Researcher: The target is 4-carboxymuconolactone decarboxylase from Pseudomonadota: MQDEQYQQGLSTRREVMGDAFVDRALAGTTPFTQPIQDHISRNAWGDVWQREGLDRKTRSLVTVAMLTALGKQHELKGHLRGALNNGATVQELQEVLLHAAVYCGIPASVDAFRTAAEVIDGA

The starting antibody Fv, numbered sequentially along each chain, is: VH: QVQLVQSGAEVKKPGESLKISCKGSGYTFTDAFIGWVRQKPGKGLEWVGIIQPFLGNTRYSPSFQGLVTFSADKSSSTAYLQWSSLQASDTAIYYCARLTYLLSNFVMDVWGQGTTVTVSS VL: QSVLTQPPSASGTPGQRVTISCSGGSSNTRINNVNWYQQLPATAPKLLIYNNNKRPSGVSDRFSGSKSGTSASLAISGLQSVDEADYFCAAQKGNSKIILFGGGTKLTVL

Predicted complex (target, then binder):
């Protein structure tokens, strides 16, 4: 249990990523991983995601682009689902990944398409 | 073109279960959310909640949490609203609506015709 | 559910302009993007205005919307008898997927 920033962050995380996703993340937390889970809820979701300068859908699309560039496929899979949960369309996600091919390289984009296909075609 | 067609009127007794449907056509069903709205006789509109049919994620209005269940069948482009045990106070018209995200806003741009649910002894 | 405040009724004569207000009132509810729905007698609601002032395709330009501070307004110009209906404003509660509705305004065309 944490302060107001943590609680607001957890609420936002659930709104964006979905209750099932957050429940799994919290249930999988160990004493060793507790600090990073607290940090995520407090400082990503309770701070940056609270800002009104970009709407939540746009933040999700930007996050997908950055994770594509970083090659973080596990995190990307979660945020692809989060983007859809925030109102992004499959077509918008496709466009983001195509854009990434130009600026992040074709191999990074192909990997991200493979991950996205698991979410989109498996759903 | 875009349509939401709801199942027909239902007359039930208290304690019975019920599942009503909302079938979408003319658009990619999984690209948009389905919202449920209740209107009791002679009253205004009440938000019941929302489902994202692609992932199955739901968000219920607090006053309906635990009282109803949403589901969706992607293969038939159909969303469902379900009660496990109806009460007389559930008597109302239930609308489904397509919610799309437009300029930072969820908008109910297409509505079903409504399903009248009557629960009486 | 949380309440957006609308007058319970409004009236006008054919050809006149009528406005219907919608406010967050004392509930401290932010009103950012207001949608308006028209419900003709014995029919389903229909989207009339979205995002404060935008009209979907097929909605007459006699309908317009505006927003100022915590208050929104629907205006109907050139009033016609077919405009007799209930009008509901709606908005998201913050950035959540909870939709708040106004209590509705019954418009009578005299």
């Amino acid at each position: 249990m944490q302060d107001e920033q943590y609680q607001q962050g957890l609420s936002t995380r659930r709104e964006v990523m979905g209750d099932a996703f957050v429940d799994r993340a919290l249930a999988g937390t160990t004493p060793f991983t507790q600090p990073i889970q607290d940090h995520i809820s407090r400082n990503a979701w309770g701070d940056v995601w609270q800002r009104e300068g970009l709407d939540r859908k746009t933040r999700s699309l930007v996050t997908v682009a950055m994770l594509t560039a970083l090659g973080k496929q596990h995190e990307l899979k979660g945020h692809l689902r989060g983007a859809l949960n925030n109102g992004a369309t499959v077509q918008e996600l496709q466009e983001v990944l195509l854009h990434a091919a130009v600026y992040c390289g074709i191999p990074a984009s192909v990997d991200a398409f493979r991950t996205a296909a698991e979410v989109i075609d498996g759903a | 073109q875009v349509q939401l067609v709801q199942s027909g009127a239902e007359v039930k007794k208290p304690g019975e279960s019920l599942k009503i449907s909302c079938k979408g056509s003319g658009y990619t069903f999984t690209d948009a959310f389905i919202g449920w709205v209740r209107q009791k006789p002679g009253k205004g509109l009440e938000w019941v909640g929302i489902i994202q049919p692609f992932l199955g994620n739901t968000r219920y209005s607090p006053s309906f949490q635990g009282l109803v269940t949403f589901s969706a069948d992607k293969s038939s482009s159909t969303a469902y609203l379900q009660w496990s045990s109806l009460q007389a106070s559930d008597t109302a018209i239930y609308y489904c609506a397509r919610l799309t995200y437009l300029l930072s806003n969820f908008v109910m741009d297409v509505w079903g015709q409504g399903t009248t649910v009557t629960v009486s002894s | 559910q949380s309440v957006l405040t609308q007058p319970p009724s409004a009236s006008g004569t054919p050809g006149q302009r009528v406005t219907i207000s919608c406010s967050g009132g004392s509930s401290n509810t932010r009103i950012n993007n207001v949608n308006w729905y028209q419900q003709l007698p014995a029919t389903a609601p229909k989207l009339l205005i979205y995002n404060n002032n935008k009209r979907p395709s097929g909605v007459s330009d006699r309908f317009s919307g505006s927003k100022s501070g915590t208050s929104a307004s629907l205006a109907i110009s050139g009033l016609q008898s077919v405009d007799e209906a209930d009008y509901f404003c709606a908005a998201q509660k913050g950035n959540s997927k909870i939709i708040l509705f106004g209590g509705g305004t019954k418009l009578t065309v005299l």

Modeller: Every structure here, and every gain or loss in binding, is computed rather than measured.

Researcher: What does VL S96D, in CDR-L3, do to the interaction? VL Ser96 only grazes the target's Glu15.

Modeller: It is predicted to loosen it, and no reliable pose emerges to show why. The starting design remains the running best.

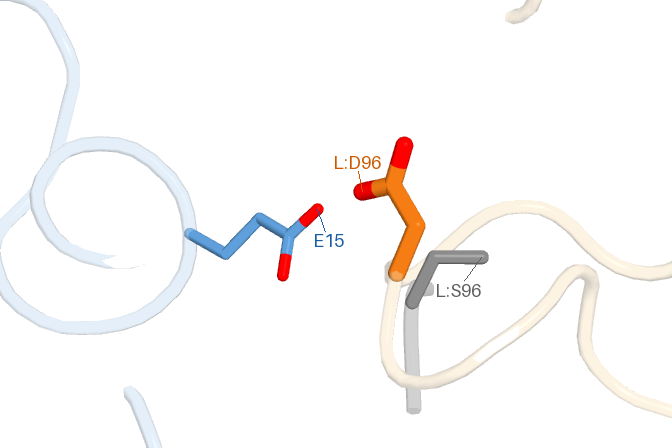
VL S96D beside Glu15, with the old side chain gray, the new one orange and target residues blue. Only one of the repeated predictions is pictured each time, with dashes for its possible hydrogen bonds; the text counts only contacts that most of the models share.

Researcher: Is VH R59H with VH Y101Q a gain in affinity? VH Arg59 forms salt bridges with the target's Glu15 and Asp19, while VH Tyr101 hydrogen-bonds to Asp55 and lies against Lys57.

Modeller: No, predicted affinity drops sharply, and the pose is uncertain. Histidine is mostly uncharged and glutamine lacks an aromatic ring, so either could be responsible.

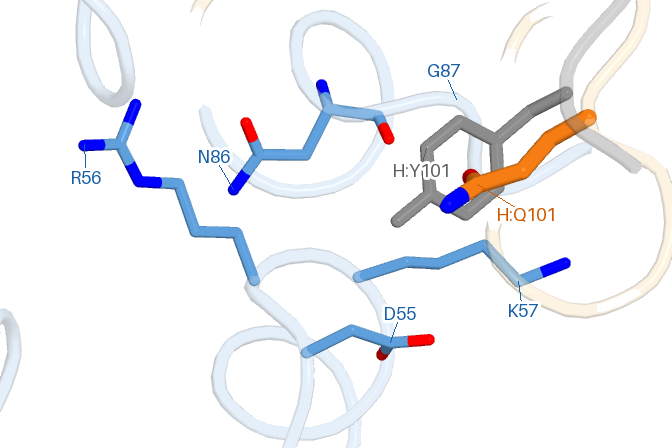
VH Y101Q with the target's Asp55, Arg56 and Lys57.

Researcher: Will VH F33Y with VL N95I engage more strongly? VH Phe33 rests on the target's Asn85 and Gly87, and VL Asn95 contacts Arg56, hydrogen-bonding through its own backbone.

Modeller: No, far less strongly, by prediction. Without a dependable pose, I cannot divide the blame between the added hydroxyl and the lost amide.

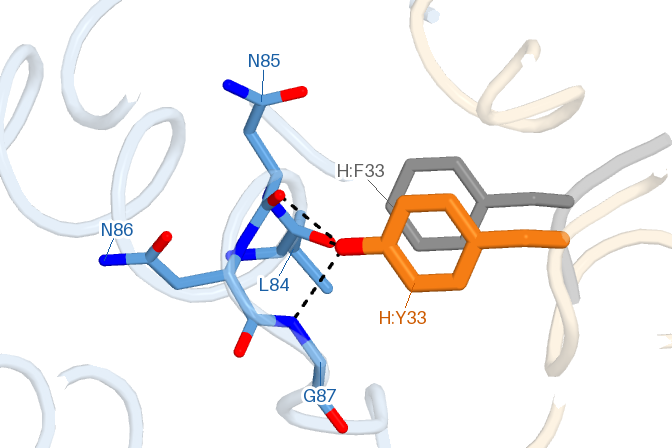
VH F33Y with the target's Leu84, Asn85, Asn86 and Gly87.

Researcher: What is your verdict on VH L55I with VL N95R? VH Leu55, in CDR-H2, sits against the target's Arg81 and Leu84, and VL Asn95 against Arg56.

Modeller: A predicted help, making this the running best. VH Ile55 adds contact with Asn85 and a hydrogen bond from its backbone to Arg81. VL Arg95 keeps the Arg56 contacts and bonds to the target's backbone at Gln50 and Arg51. Its reach may outweigh the like charge nearby, though neither substitution is isolated.

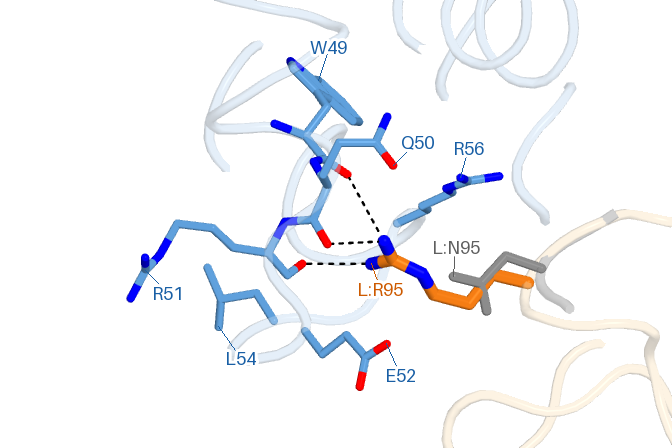
VL N95R with the target's Gln50, Arg51 and Arg56.

Researcher: Does a candidate with VH Q52N and VL R95N hold on as well? VH Gln52 skims the target's Leu84 and Asn85, and VL Arg95 makes those new backbone bonds.

Modeller: No, it is expected to hold on much less well. VH Asn52 bonds to the Leu84 backbone, but VL Asn95 no longer reaches Gln50 or Arg51. That suggests arginine's length matters, although the VH change may also cost something.

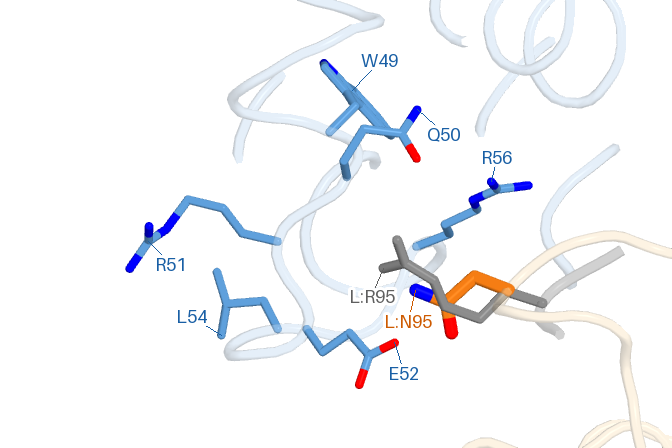
VL R95N with the target's Gln50, Arg51 and Arg56.

Researcher: How does VL S96R with VL K97R compare with the running best? VL Ser96 brushes the target's Glu15 and Arg56, and VL Lys97 bonds to the backbone of Glu15 and Asn85.

Modeller: It falls far short in predicted affinity, with no trustworthy pose. Consecutive arginines at VL 95 to 97 may put too much bulk and positive charge near the target's Arg56.

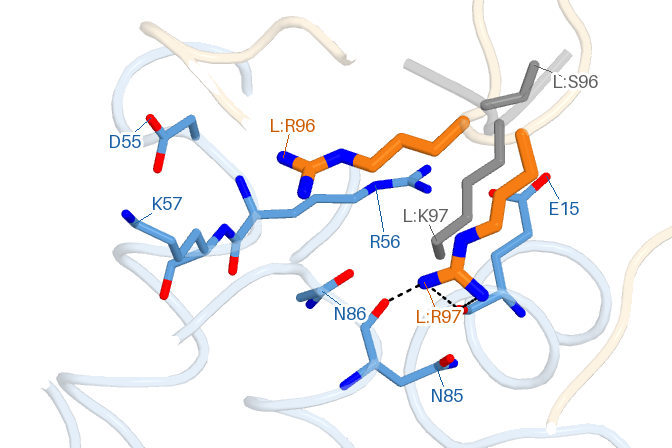
VL S96R and K97R with the target's Glu15, Arg56 and Asn85.

Researcher: What does VH F54I do to the interaction? VH Phe54 covers the target's Leu84, Val90, Ile120 and Ala123.

Modeller: It loosens it greatly in the prediction. VH Ile54 hardly reaches Val90 and Ile120, and new backbone bonds from VH Gln52 do not compensate. A side chain that branches so near the backbone probably fits this hydrophobic patch poorly.

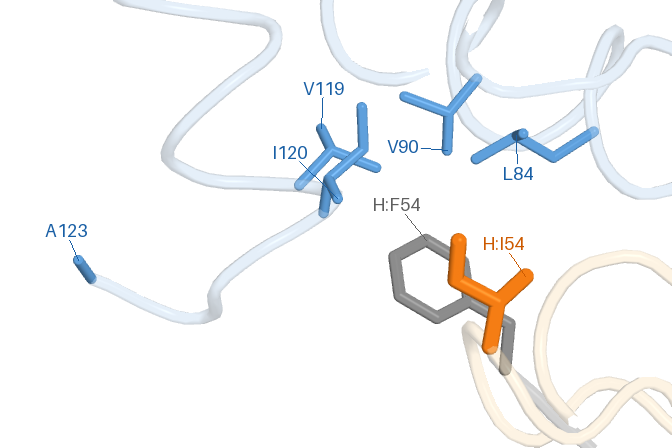
VH F54I with the target's Leu84, Val90, Ile120 and Ala123.

Researcher: Does VH F33Y alone raise affinity? The phenylalanine, in CDR-H1, still lies on the target's Asn85 and Gly87.

Modeller: No, it reduces computed affinity. VH Tyr33 hydrogen-bonds to the backbone of Leu84, Asn85 and Asn86, but the Gly87 contact goes, as does the bond from VH Ile55 to Arg81. Accommodating a hydroxyl on a rigid ring may disturb its neighbours.

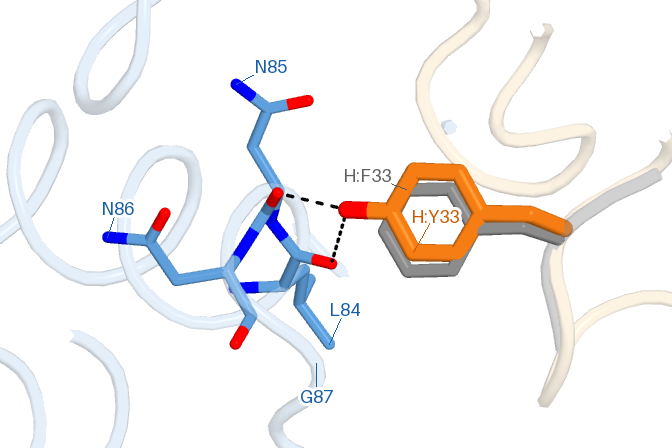
VH F33Y with the target's Leu84, Asn85, Asn86 and Gly87.

Researcher: Will VH I55Q with VL S96K engage more strongly? VH Ile55 touches the target's Arg81, Leu84 and Asn85, while VL Ser96 scarcely meets Glu15 and Arg56.

Modeller: No, modelled binding is far weaker and the pose unresolved. Either losing hydrophobic contact with Leu84 or adding positive charge near Arg56 could explain it.

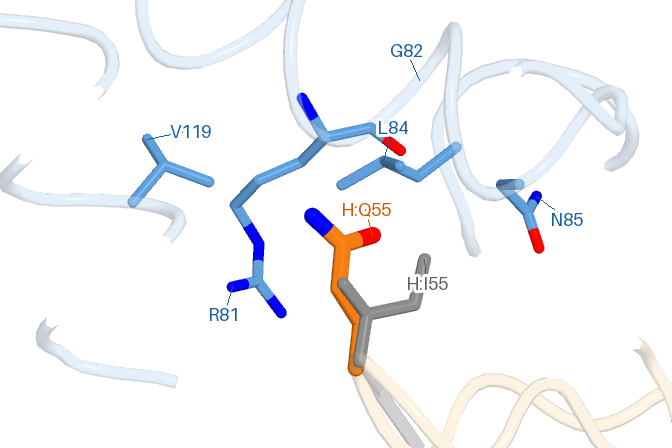
VH I55Q laid onto the earlier design's pose, with the target's Arg81, Leu84 and Asn85.

Researcher: Is VH F33Q with VH F54L a help or a hindrance? These rings cover the target's Asn85 and Gly87, and the patch around Leu84 and Ile120, respectively.

Modeller: A help, as predicted, and the new running best. VH Gln33 bonds to the backbone of Leu84 and Asn85, and VH Leu54 stays against Leu84 and Ile120. VH Phe106 gains contact with Asn86, and VL Lys97 trades its Glu15 bond for one to the Asn85 side chain. Flexible glutamine may bond with less disturbance than tyrosine, but the credit belongs to the pair.

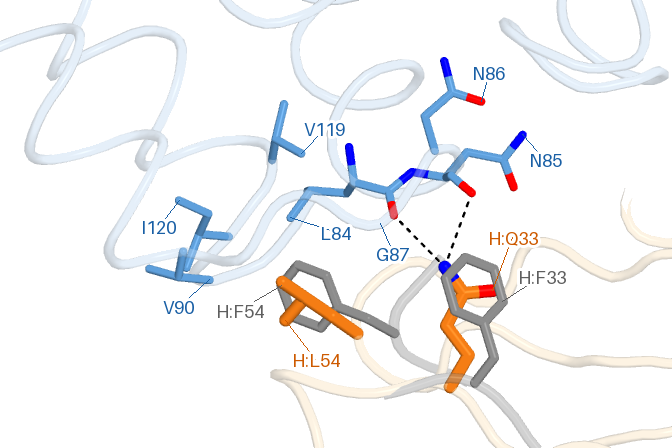
VH F33Q and F54L with the target's Leu84, Asn85 and Ile120.

Researcher: Does VH D31T with VL K97Y hold on as well? VH Asp31 rests on the target's Thr89, and VL Lys97 bonds to Asn85.

Modeller: No, its predicted hold is much poorer, with no clear pose. Tyrosine may be unable to replace lysine's bonds, but the VH substitution cannot be ruled out.

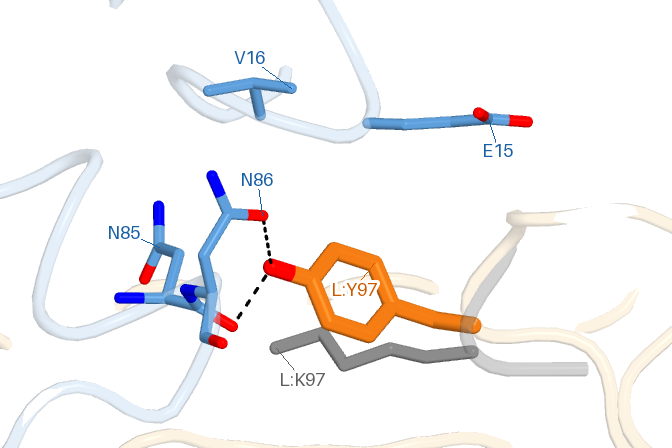
VL K97Y with the target's Glu15, Asn85 and Asn86.

Researcher: How does VH I55P with VL K97R compare? VH Ile55 bonds through its backbone to the target's Arg81, and VL Lys97 holds Asn85.

Modeller: It is predicted to fall far short. VH Pro55 still touches Arg81 and Leu84 but loses that bond and the Asn85 contact, and VH Gln33 releases Leu84. VL Arg97 bonds to the backbone of Glu15 and Asn85. Proline may distort CDR-H2, though arginine could share the blame.

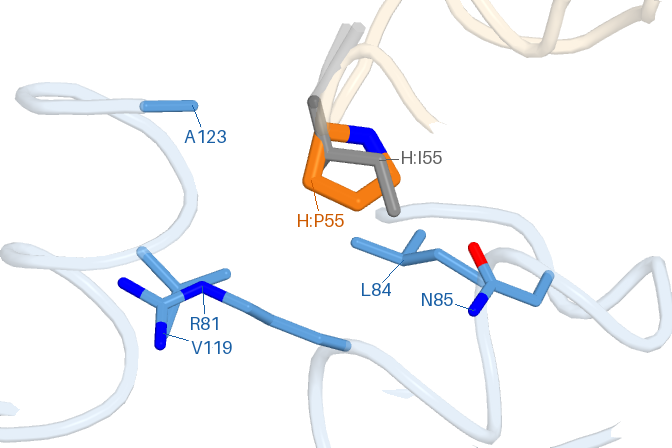
VH I55P with the target's Arg81, Leu84 and Asn85.

Researcher: What do VH Q33N and VH I55L do together? Both current residues meet the target's Leu84 and Asn85.

Modeller: They loosen the modelled interaction severely, leaving no credible pose. Asparagine may be too short to reach the target's backbone, and leucine undoes an earlier substitution. Their effects cannot be separated.

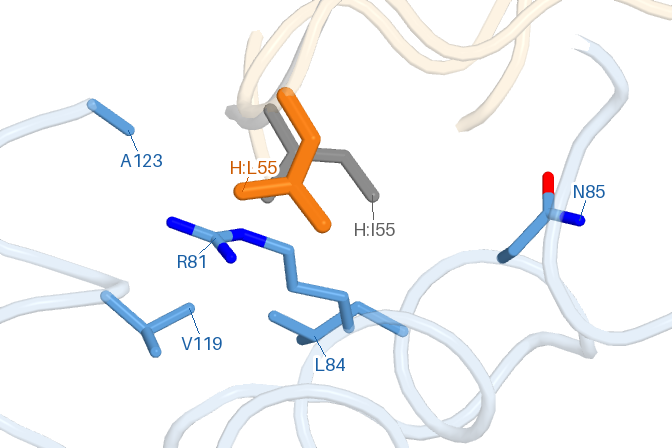
VH I55L with the target's Arg81, Leu84 and Asn85.

Researcher: Is VL S96D a gain on the current running best? The serine still only brushes the target's Glu15 and Arg56.

Modeller: Yes, predicted affinity improves, and it is carried forward. VL Asp96 settles against Glu15 despite their like charges, so the contacts do not explain the gain. The same substitution hurt the starting design; perhaps it now offsets the positive charge of VL Arg95 and the target's Arg56.

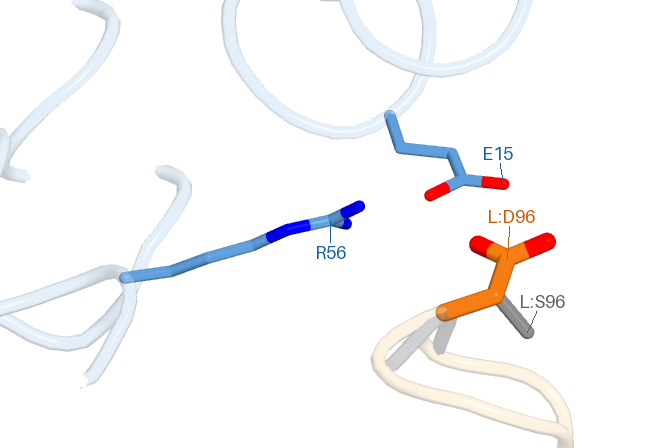
VL S96D with the target's Glu15 and Arg56.

Researcher: Will VL D96N engage more strongly? VL Asp96 lies against the target's Glu15, acid beside acid.

Modeller: No, less strongly in the prediction. VL Asn96 keeps that contact without the repulsion, and VH Arg59 and VH Ser104 even gain hydrogen bonds. With shape so little changed, the negative charge itself appears useful.

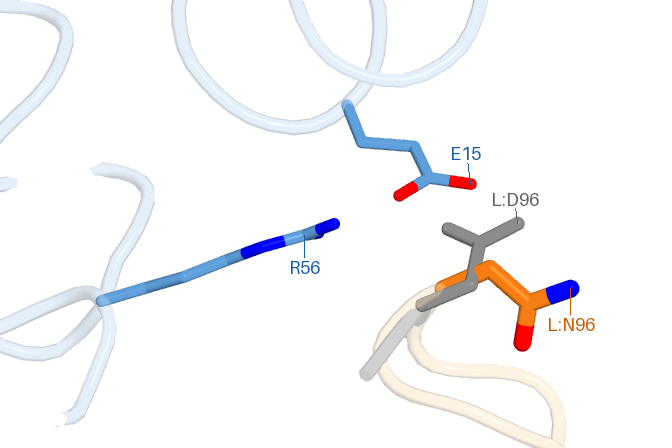
VL D96N with the target's Glu15 and Arg56.

Researcher: Which candidate is best overall?

Modeller: The one carrying VH F33Q, F54L and L55I with VL N95R and S96D. It is predicted to bind far better than the start, with a confidently modelled interface: VH: QVQLVQSGAEVKKPGESLKISCKGSGYTFTDAQIGWVRQKPGKGLEWVGIIQPLIGNTRYSPSFQGLVTFSADKSSSTAYLQWSSLQASDTAIYYCARLTYLLSNFVMDVWGQGTTVTVSS VL: QSVLTQPPSASGTPGQRVTISCSGGSSNTRINNVNWYQQLPATAPKLLIYNNNKRPSGVSDRFSGSKSGTSASLAISGLQSVDEADYFCAAQKGRDKIILFGGGTKLTVL

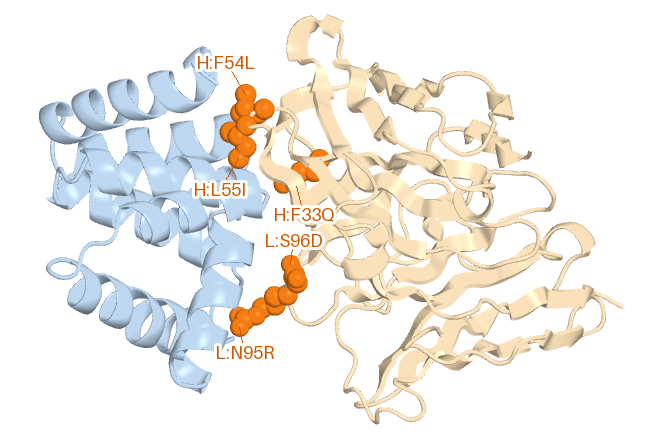
The final complex, with the target pale blue, the binder pale orange and changed side chains as orange spheres.

Researcher: What does this target want from a binder?

Modeller: Around the target's Arg81 to Gly87, the predictions favor a flexible hydrogen-bonding glutamine at VH 33, hydrophobic leucine and isoleucine at VH 54 and 55, and lysine at VL 97 holding Asn85. On the neighbouring stretch, they favor VH Tyr101 against Asp55 and Lys57, and a long arginine at VL 95 reaching the backbone from Trp49 to Arg51. Aspartate at VL 96 is favored only once the other substitutions are present.

They argue against tyrosine at VH 33 and isoleucine at VH 54. Less certainly, since these came in pairs, they disfavor asparagine at VH 33, glutamine or proline at VH 55, positive charge at VL 96 and replacing VL Lys97. Extra hydrogen bonds alone do not guarantee better predicted binding.